Engineer: The target is a lipoprotein from an unclassified Acidovorax: MRRSCHVAMVLAAVWLAGCASLPEYRPAPGAPAARLNMQGVGDKLLCVDGALYKPANDGDGYAPIPAGRRVKISVYYNEQRNNVVFRCDARVSIVPAAGQKYLVDFEPHTERCYLMIFKEDASKRTGLAMEPTLAGASACKAP

The starting nanobody, numbered sequentially like the target, is: QVQLQESGGGLVQPGGSLRLSCAASGTIDPYSLLGWYRQAPGKERELVASIFSNRRIFYAESVEGRFTISRDNVKNTLYLQMNSLKPEDTAMYYCRDMYEDSWGQGTQVTVSS

The two are predicted to dock like this:
Amino acid sequence: MRRSCHVAMVLAAVWLAGCASLPEYRPAPGAPAARLNMQGVGDKLLCVDGALYKPANDGDGYAPIPAGRRVKISVYYNEQRNNVVFRCDARVSIVPAAGQKYLVDFEPHTERCYLMIFKEDASKRTGLAMEPTLAGASACKAP
Amino acid sequence: QVQLQESGGGLVQPGGSLRLSCAASGTIDPYSLLGWYRQAPGKERELVASIFSNRRIFYAESVEGRFTISRDNVKNTLYLQMNSLKPEDTAMYYCRDMYEDSWGQGTQVTVSS
């Protein structure tokens, strides 16, 4: 496989990051976690403590994310629809509450992405409530 | 990078109204996600209202029905009309393009008798 193609050169190989997929985020046993709804278009990425992860696929449509601390969430989209190329990414951050389910509301435009994160809340007519901790986010980088 | 400056804060009695303005230094992208945040002393900043285009408008539960966000793309200005103000609304208020990672200095709103 091309990602592991330089392995033969174990070494140093250049293993290397260029071919590797990102690790999945999985909370440590007992760590507080929230749940991110993975439905919708766009590839979602998590930045936790300056490290980039892909969301885990647990088969129930949700992925765990950290709770009780600020997490950056990026959505990347690169598709062609009806002879128009949509290419954009957007990033925001939230401080998830443990046990809370979150929905990514994402819409690609040709020049920009709309990105908002809501709490799932069955008491609301839309099923969604505003997440007050929502803010912008800088690029994911190691501290 | 467009700079945003808040104004319109002040001291008001409970039940009163204020209108906050947020002027941009240049043209605001009509497809930006703009928001108003507030930070009370000793508390974290919180998003209270957001607007994307003229179609996606959302409010925090604590202000829904009392606050109205709007934007004027000709004047490049974002507004927050605050009615039926309560002491709990006392905070520094900030406007923001919500995809940006920086904050302005804000405008103080104080609701007290």
């Amino acid at each position: 496989m091309r990602r592991s193609c330089h392995v033969a050169m174990v070494l140093a190989a250049v293993w290397l990051a260029g071919c590797a997929s990102l690790p999945e985020y999985r909370p440590a046993p007992g760590a507080p976690a929230a749940r991110l709804n993975m439905q919708g278009v766009g590839d979602k990425l998590l930045c936790v403590d300056g490290a980039l992860y892909k969301p885990a696929n647990d088969g129930d449509g949700y992925a765990p994310i950290p709770a009780g601390r600020r997490v950056k969430i990026s959505v990347y989209y690169n598709e062609q629809r009806n002879n128009v190329v949509f290419r954009c990414d957007a990033r925001v951050s939230i401080v998830p509450a443990a046990g809370q389910k979150y929905l990514v509301d994402f819409e690609p435009h040709t020049e920009r992405c709309y990105l908002m994160i809501f709490k799932e809340d069955a008491s609301k007519r839309t099923g969604l409530a505003m997440e007050p901790t929502l803010a912008g986010a800088s690029a994911c980088k190691a501290p | 990078q467009v700079q945003l400056q808040e104004s319109g804060g002040g001291l008001v009695q409970p039940g009163g109204s204020l209108r906050l303005s947020c002027a941009a230094s240049g043209t605001i992208d009509p497809y930006s996600l703009l928001g108003w945040y507030r930070q009370a002393p000793g508390k974290e900043r919180e998003l209270v209202a957001s607007i994307f285009s003229n179609r996606r408008i959302f409010y925090a539960e604590s202000v829904e029905g009392r606050f109205t966000i709007s934007r004027d793309n000709v004047k490049n200005t974002l507004y927050l009309q605050m009615n039926s103000l309560k002491p709990e609304d006392t905070a520094m208020y900030y406007c923001r393009d919500m995809y940006e990672d920086s904050w302005g200095q804000g405008t103080q709103v104080t609701v007290s008798s």

Analyst: All structures and binding outcomes here are predicted rather than measured.

Engineer: What is your best estimate of how the binder mutation F58D affects binding?

Analyst: It strengthens binding, by this estimate. In CDR2, aspartate rests against target F118 as phenylalanine did, while binder E46 loses contact with target P132. These contacts don't explain the gain, but the ring seems unnecessary. F58D is carried forward.

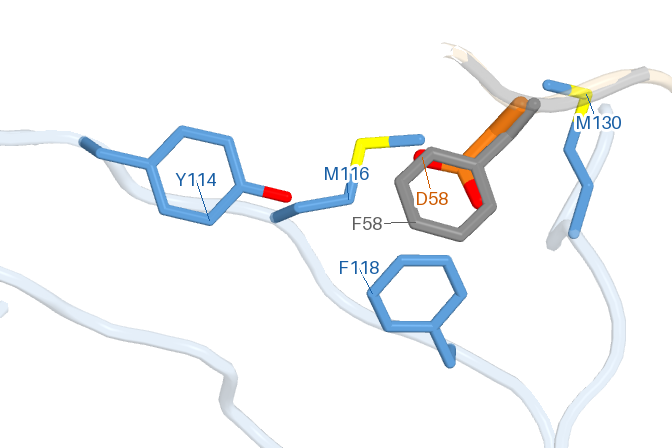
F58D, with the old side chain gray, the new one orange, and target Y114, M116, F118 and M130 blue. Each close-up shows one of several predicted models, with close polar atoms joined by dashes; the text counts only contacts that most of the models share.

Engineer: Is adding S50I likely to strengthen binding?

Analyst: No, it probably weakens it greatly. This CDR2 serine only grazes target M116 and M130, and with isoleucine the binder cannot be placed reliably. Despite those hydrophobic neighbours, there may be little room for a branched side chain.

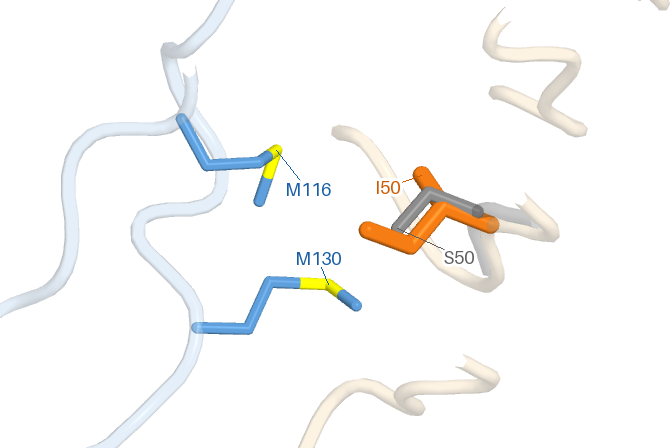
S50I beside target M116 and M130.

Engineer: Would Y99F, in CDR3, make the binder better?

Analyst: Probably not; it looks about unchanged. Tyrosine touches target V92 and R112 and hydrogen-bonds to the backbone of C113 and L115. Phenylalanine, lacking the hydroxyl, meets target A90 instead, and binder M98 loses its backbone bond to target G136. The hydroxyl seems dispensable, but Y99 stays.

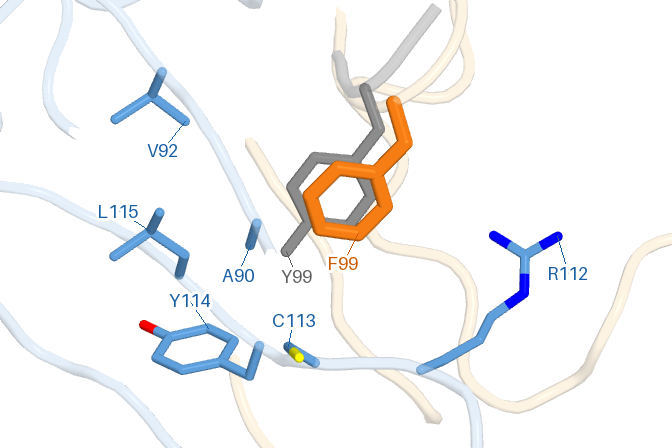
Y99F among target A90, V92, R112, C113 and L115.

Engineer: What consequence does D29S have for binding?

Analyst: Essentially none is predicted. In CDR1, aspartate forms a salt bridge with target R112 but sits near the like charge of target E111. Serine hydrogen-bonds to E111 instead, and binder Y31 loses contact with R112. Lost attraction and relieved repulsion may cancel. D29 stays.

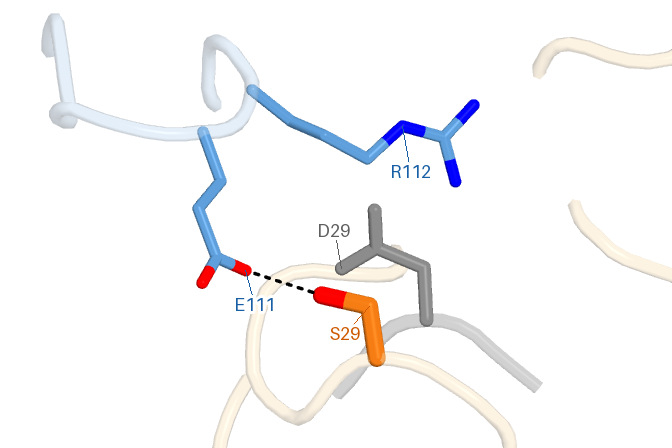
D29S with target E111 and R112.

Engineer: Is Y59E expected to enhance or reduce affinity?

Analyst: It is expected to reduce it sharply. This CDR2 tyrosine only brushes target M130, yet the variant has no dependable binding arrangement. So slight a contact doesn't explain the loss; perhaps the ring supports the nanobody's own structure.

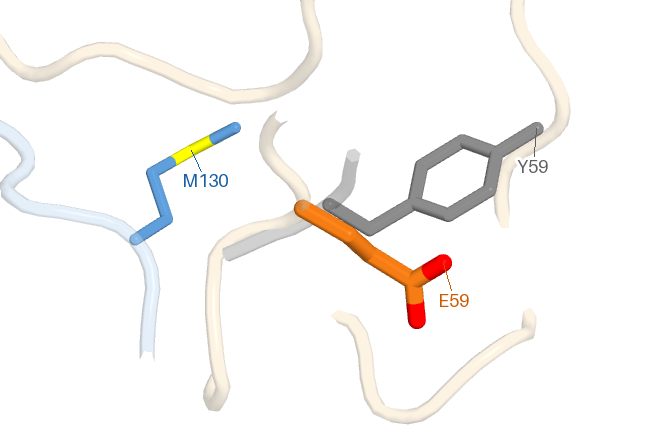
Y59E laid onto the earlier design's pose, near target M130.

Engineer: Should the S50V variant keep, gain or lose binding?

Analyst: It is likely to lose binding. Valine presses against target M116, which serine only skimmed, while binder Y31 comes off target R112. The penalty is smaller than with the larger isoleucine, which fits a cramped site. S50 stays.

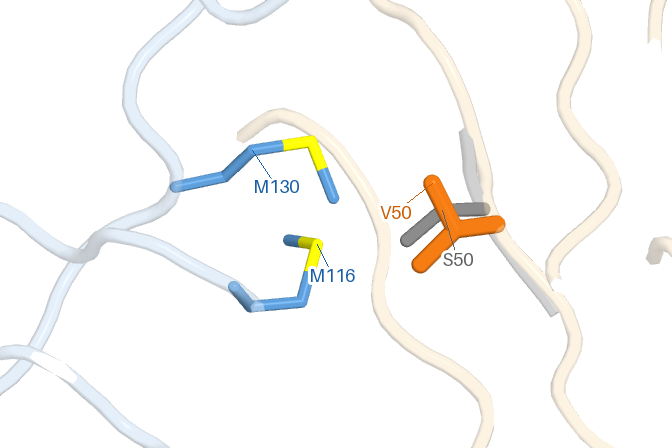
S50V beside target M116 and M130.

Engineer: By your estimate, does L33W strengthen, weaken or preserve binding?

Analyst: It weakens it greatly, by this estimate. The CDR1 leucine makes a hydrophobic contact with target M116, whereas tryptophan yields no convincing complex. Its double ring may not fit the space that leucine fills.

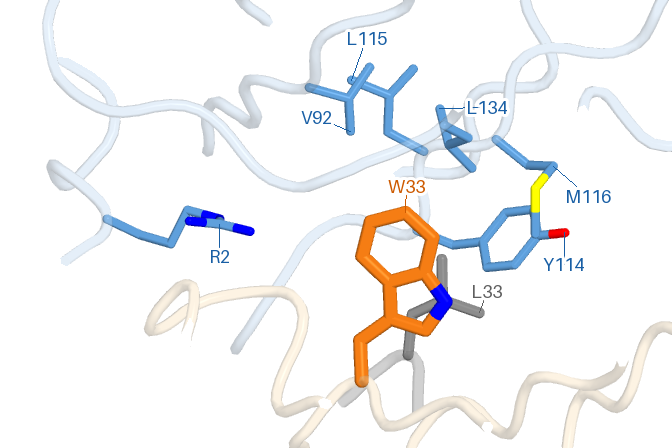
L33W with target V92, Y114, L115, M116 and L134.

Engineer: Is N54G, in CDR2, likely to strengthen binding?

Analyst: Yes, likely. Neither residue touches the target steadily, so the effect seems indirect: glycine may let the loop turn more easily. Binder R55 replaces binder Y31 against target H109. In the framework, binder Y37 moves its hydrogen bond from the backbone of target L134 to that of P132 and rests on that proline, while binder L47 loses its backbone bond there. N54G joins F58D in the best design so far.

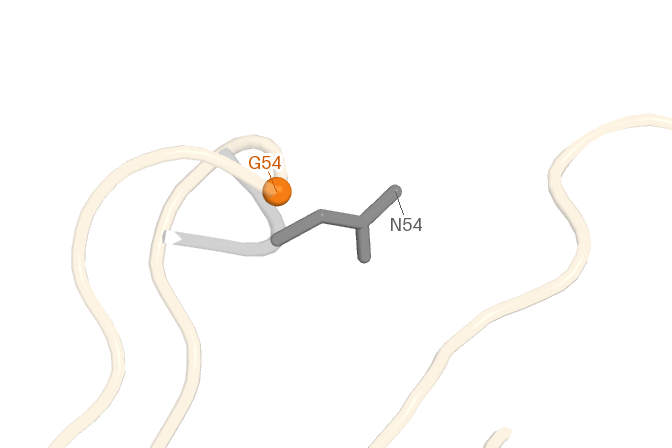
N54G, with no target residue close enough to draw.

Engineer: Would F52W make the binder better?

Analyst: Probably not; it looks far worse. The CDR2 phenylalanine nestles against target H109, C113 and Y114. Tryptophan keeps Y114 but otherwise meets target F106, E107, M116 and F118, and the binder shifts. Binder D29 gains target Y114, while binder Y37 and R55 lose their packing against target P132 and H109, respectively. The larger ring seems to force a poorer overall fit.

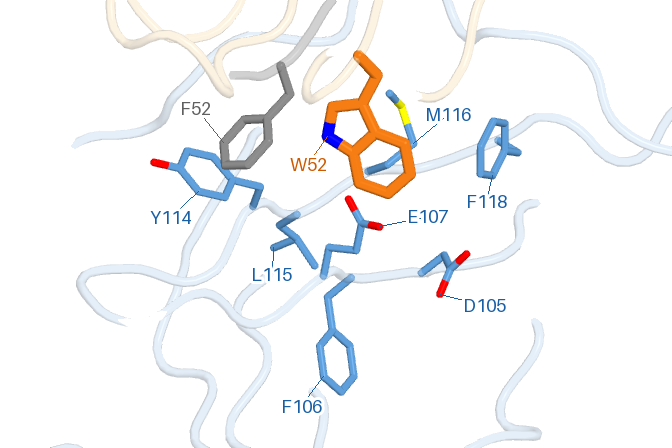
F52W among target F106, E107, Y114, M116 and F118.

Engineer: What does L33I do to binding?

Analyst: Predicted binding becomes much weaker. Both isomers contact target M116, though binder F52 loses target C113 and binder R55 loses target H109. Other contacts appear, so the size of the drop isn't well explained. Taken with the tryptophan trial at this position, it suggests that leucine's shape matters beyond its hydrophobicity.

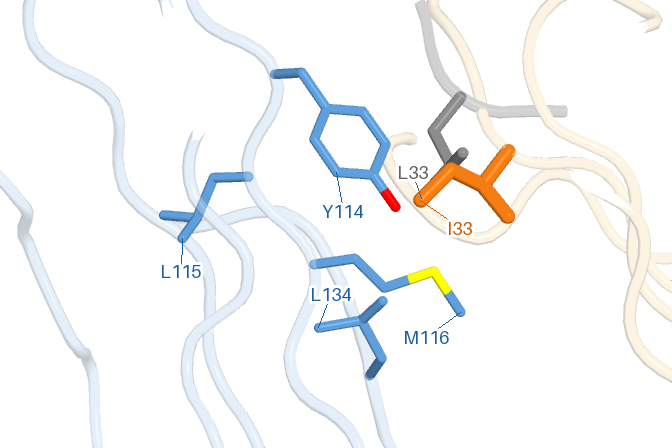
L33I with target Y114, L115, M116 and L134.

Engineer: Is D58Y expected to be affinity-enhancing or affinity-reducing?

Analyst: Expected to be strongly reducing. In the best design so far, aspartate hydrogen-bonds to target Y114 and lies against F118 and M130. Tyrosine keeps the first two and trades M130 for target M116, but binder Y37 loses target P132 and binder F52 loses target C113. Aspartate has now outdone both phenylalanine and tyrosine, so a small polar side chain may let the binder seat better.

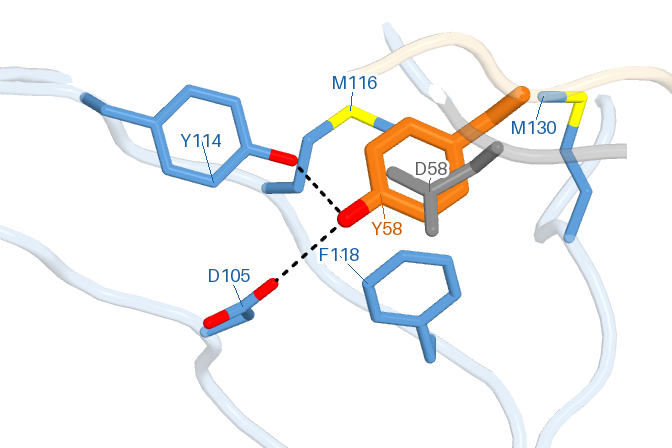
D58Y among target Y114, M116, F118 and M130.

Engineer: Is the Y99T variant expected to keep, gain or lose binding?

Analyst: Likely to lose binding. Tyrosine leans on target V92 and bonds to the backbone of L115, while the short threonine scarcely reaches target R112 and C113. Since phenylalanine is tolerated here, the missing ring probably matters more than the missing hydrogen bond.

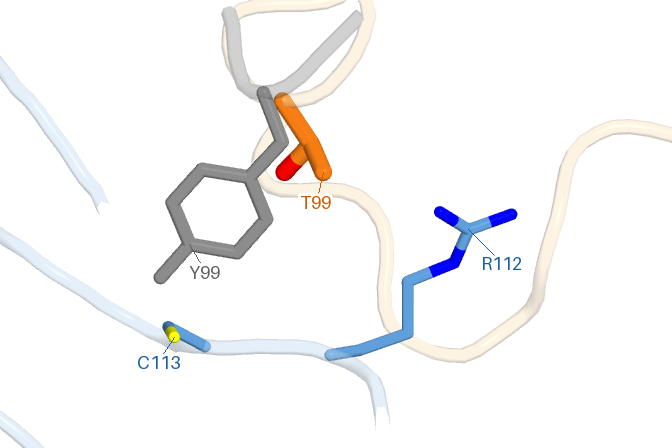
Y99T, with the old binder laid onto the new pose, near target R112 and C113.

Engineer: What is your estimate for R56A: stronger, weaker or preserved binding?

Analyst: Far weaker, by this estimate. This CDR2 arginine forms salt bridges with target D105 and E107, and both lies against and hydrogen-bonds to target Y114. Alanine has neither the charge nor the reach, and no reliable complex emerges. That suggests arginine anchors the binder at this acidic patch.

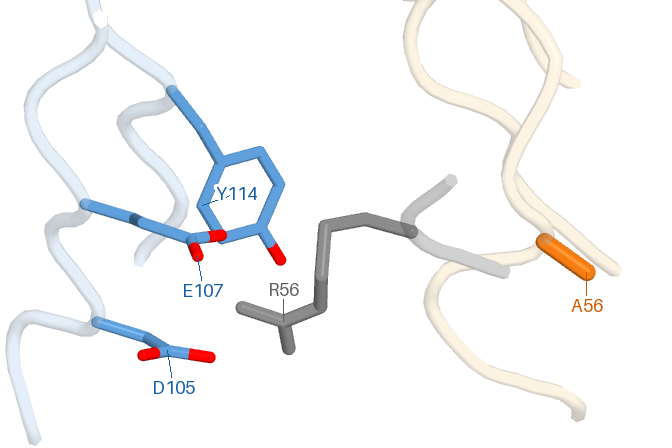
R56A laid onto the earlier design's pose, with target D105, E107 and Y114.

Engineer: Is R55K, next door, likely to strengthen binding?

Analyst: No, it is probably neutral. Arginine rests against target H109, while lysine finds no lasting partner. That contact appears to contribute little, at least when the positive charge is kept. R55 stays.

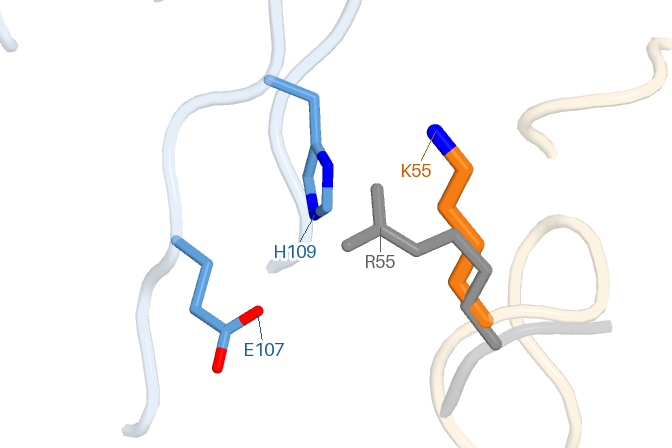
R55K near target E107 and H109.

Engineer: Would F52G improve the binder?

Analyst: Probably not; it looks much worse. Glycine removes the ring that sits against target H109, C113 and Y114, and the binder's placement becomes uncertain. It plausibly leaves a gap in the interface and loosens the loop.

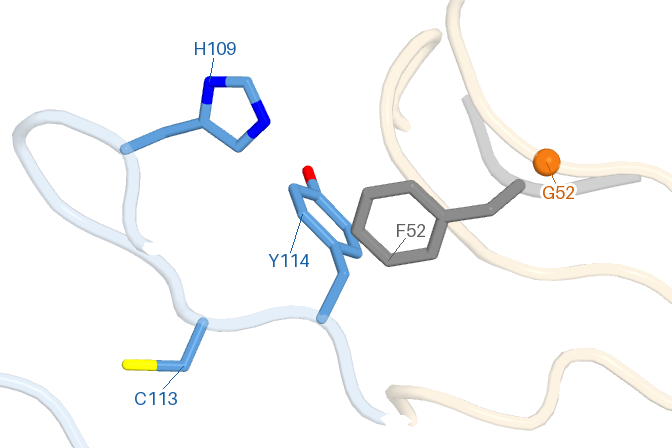
F52G with target H109, C113 and Y114.

Engineer: What consequence does F52L have for binding?

Analyst: Binding is predicted to become much weaker. Leucine touches target M116 instead of the ring's three partners. Binder R56 stops packing against target Y114, and binder D58 loses its hydrogen bond to it. A new salt bridge from binder R55 to target E107 apparently cannot compensate. All three replacements point to a site suited to phenylalanine's size and flat shape.

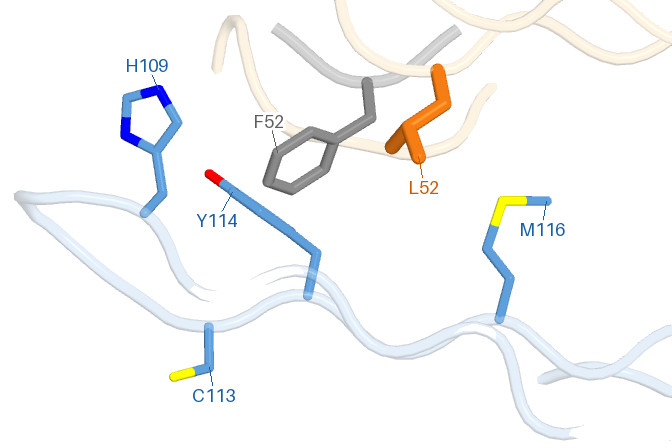
F52L with target H109, C113, Y114 and M116.

Engineer: Which design is best overall?

Analyst: The one carrying F58D and N54G, which is predicted to bind far better than the starting nanobody: QVQLQESGGGLVQPGGSLRLSCAASGTIDPYSLLGWYRQAPGKERELVASIFSGRRIDYAESVEGRFTISRDNVKNTLYLQMNSLKPEDTAMYYCRDMYEDSWGQGTQVTVSS

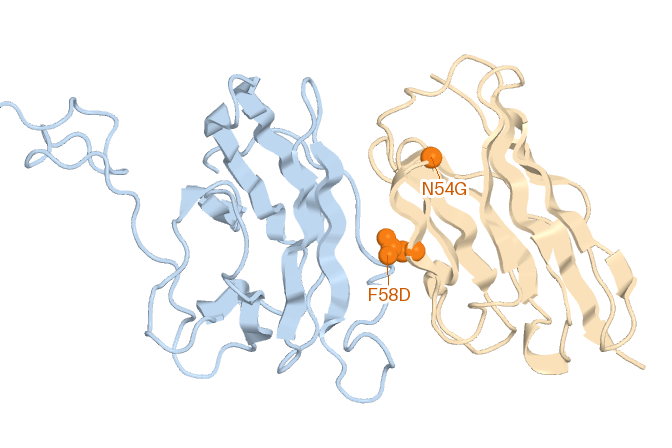
The whole final complex, with the target pale blue, the binder pale orange and the changes N54G and F58D as orange spheres.

Engineer: What does this target want from a binder?

Analyst: The predictions favor a CDR2 gathered around target Y114: arginine at 56 to pair with target D105 and E107, phenylalanine at 52 against target H109 and C113, and aspartate at 58 beside target F118. Glycine at 54 helps without steady contact. Outside that loop, they favor leucine at 33 against target M116 and an aromatic ring at 99. Binder Y37, L47, R96 and M98 also line the target loop from M130 to G136, though no trial tests them.

Binder positions 29 and 55 tolerate serine and lysine, respectively. The predictions disfavor branched side chains at 50, aromatic rings at 58, glutamate at 59, threonine at 99, and every replacement tried for L33, F52 and R56. On this surface, a matching shape appears to count for more than added hydrophobic bulk.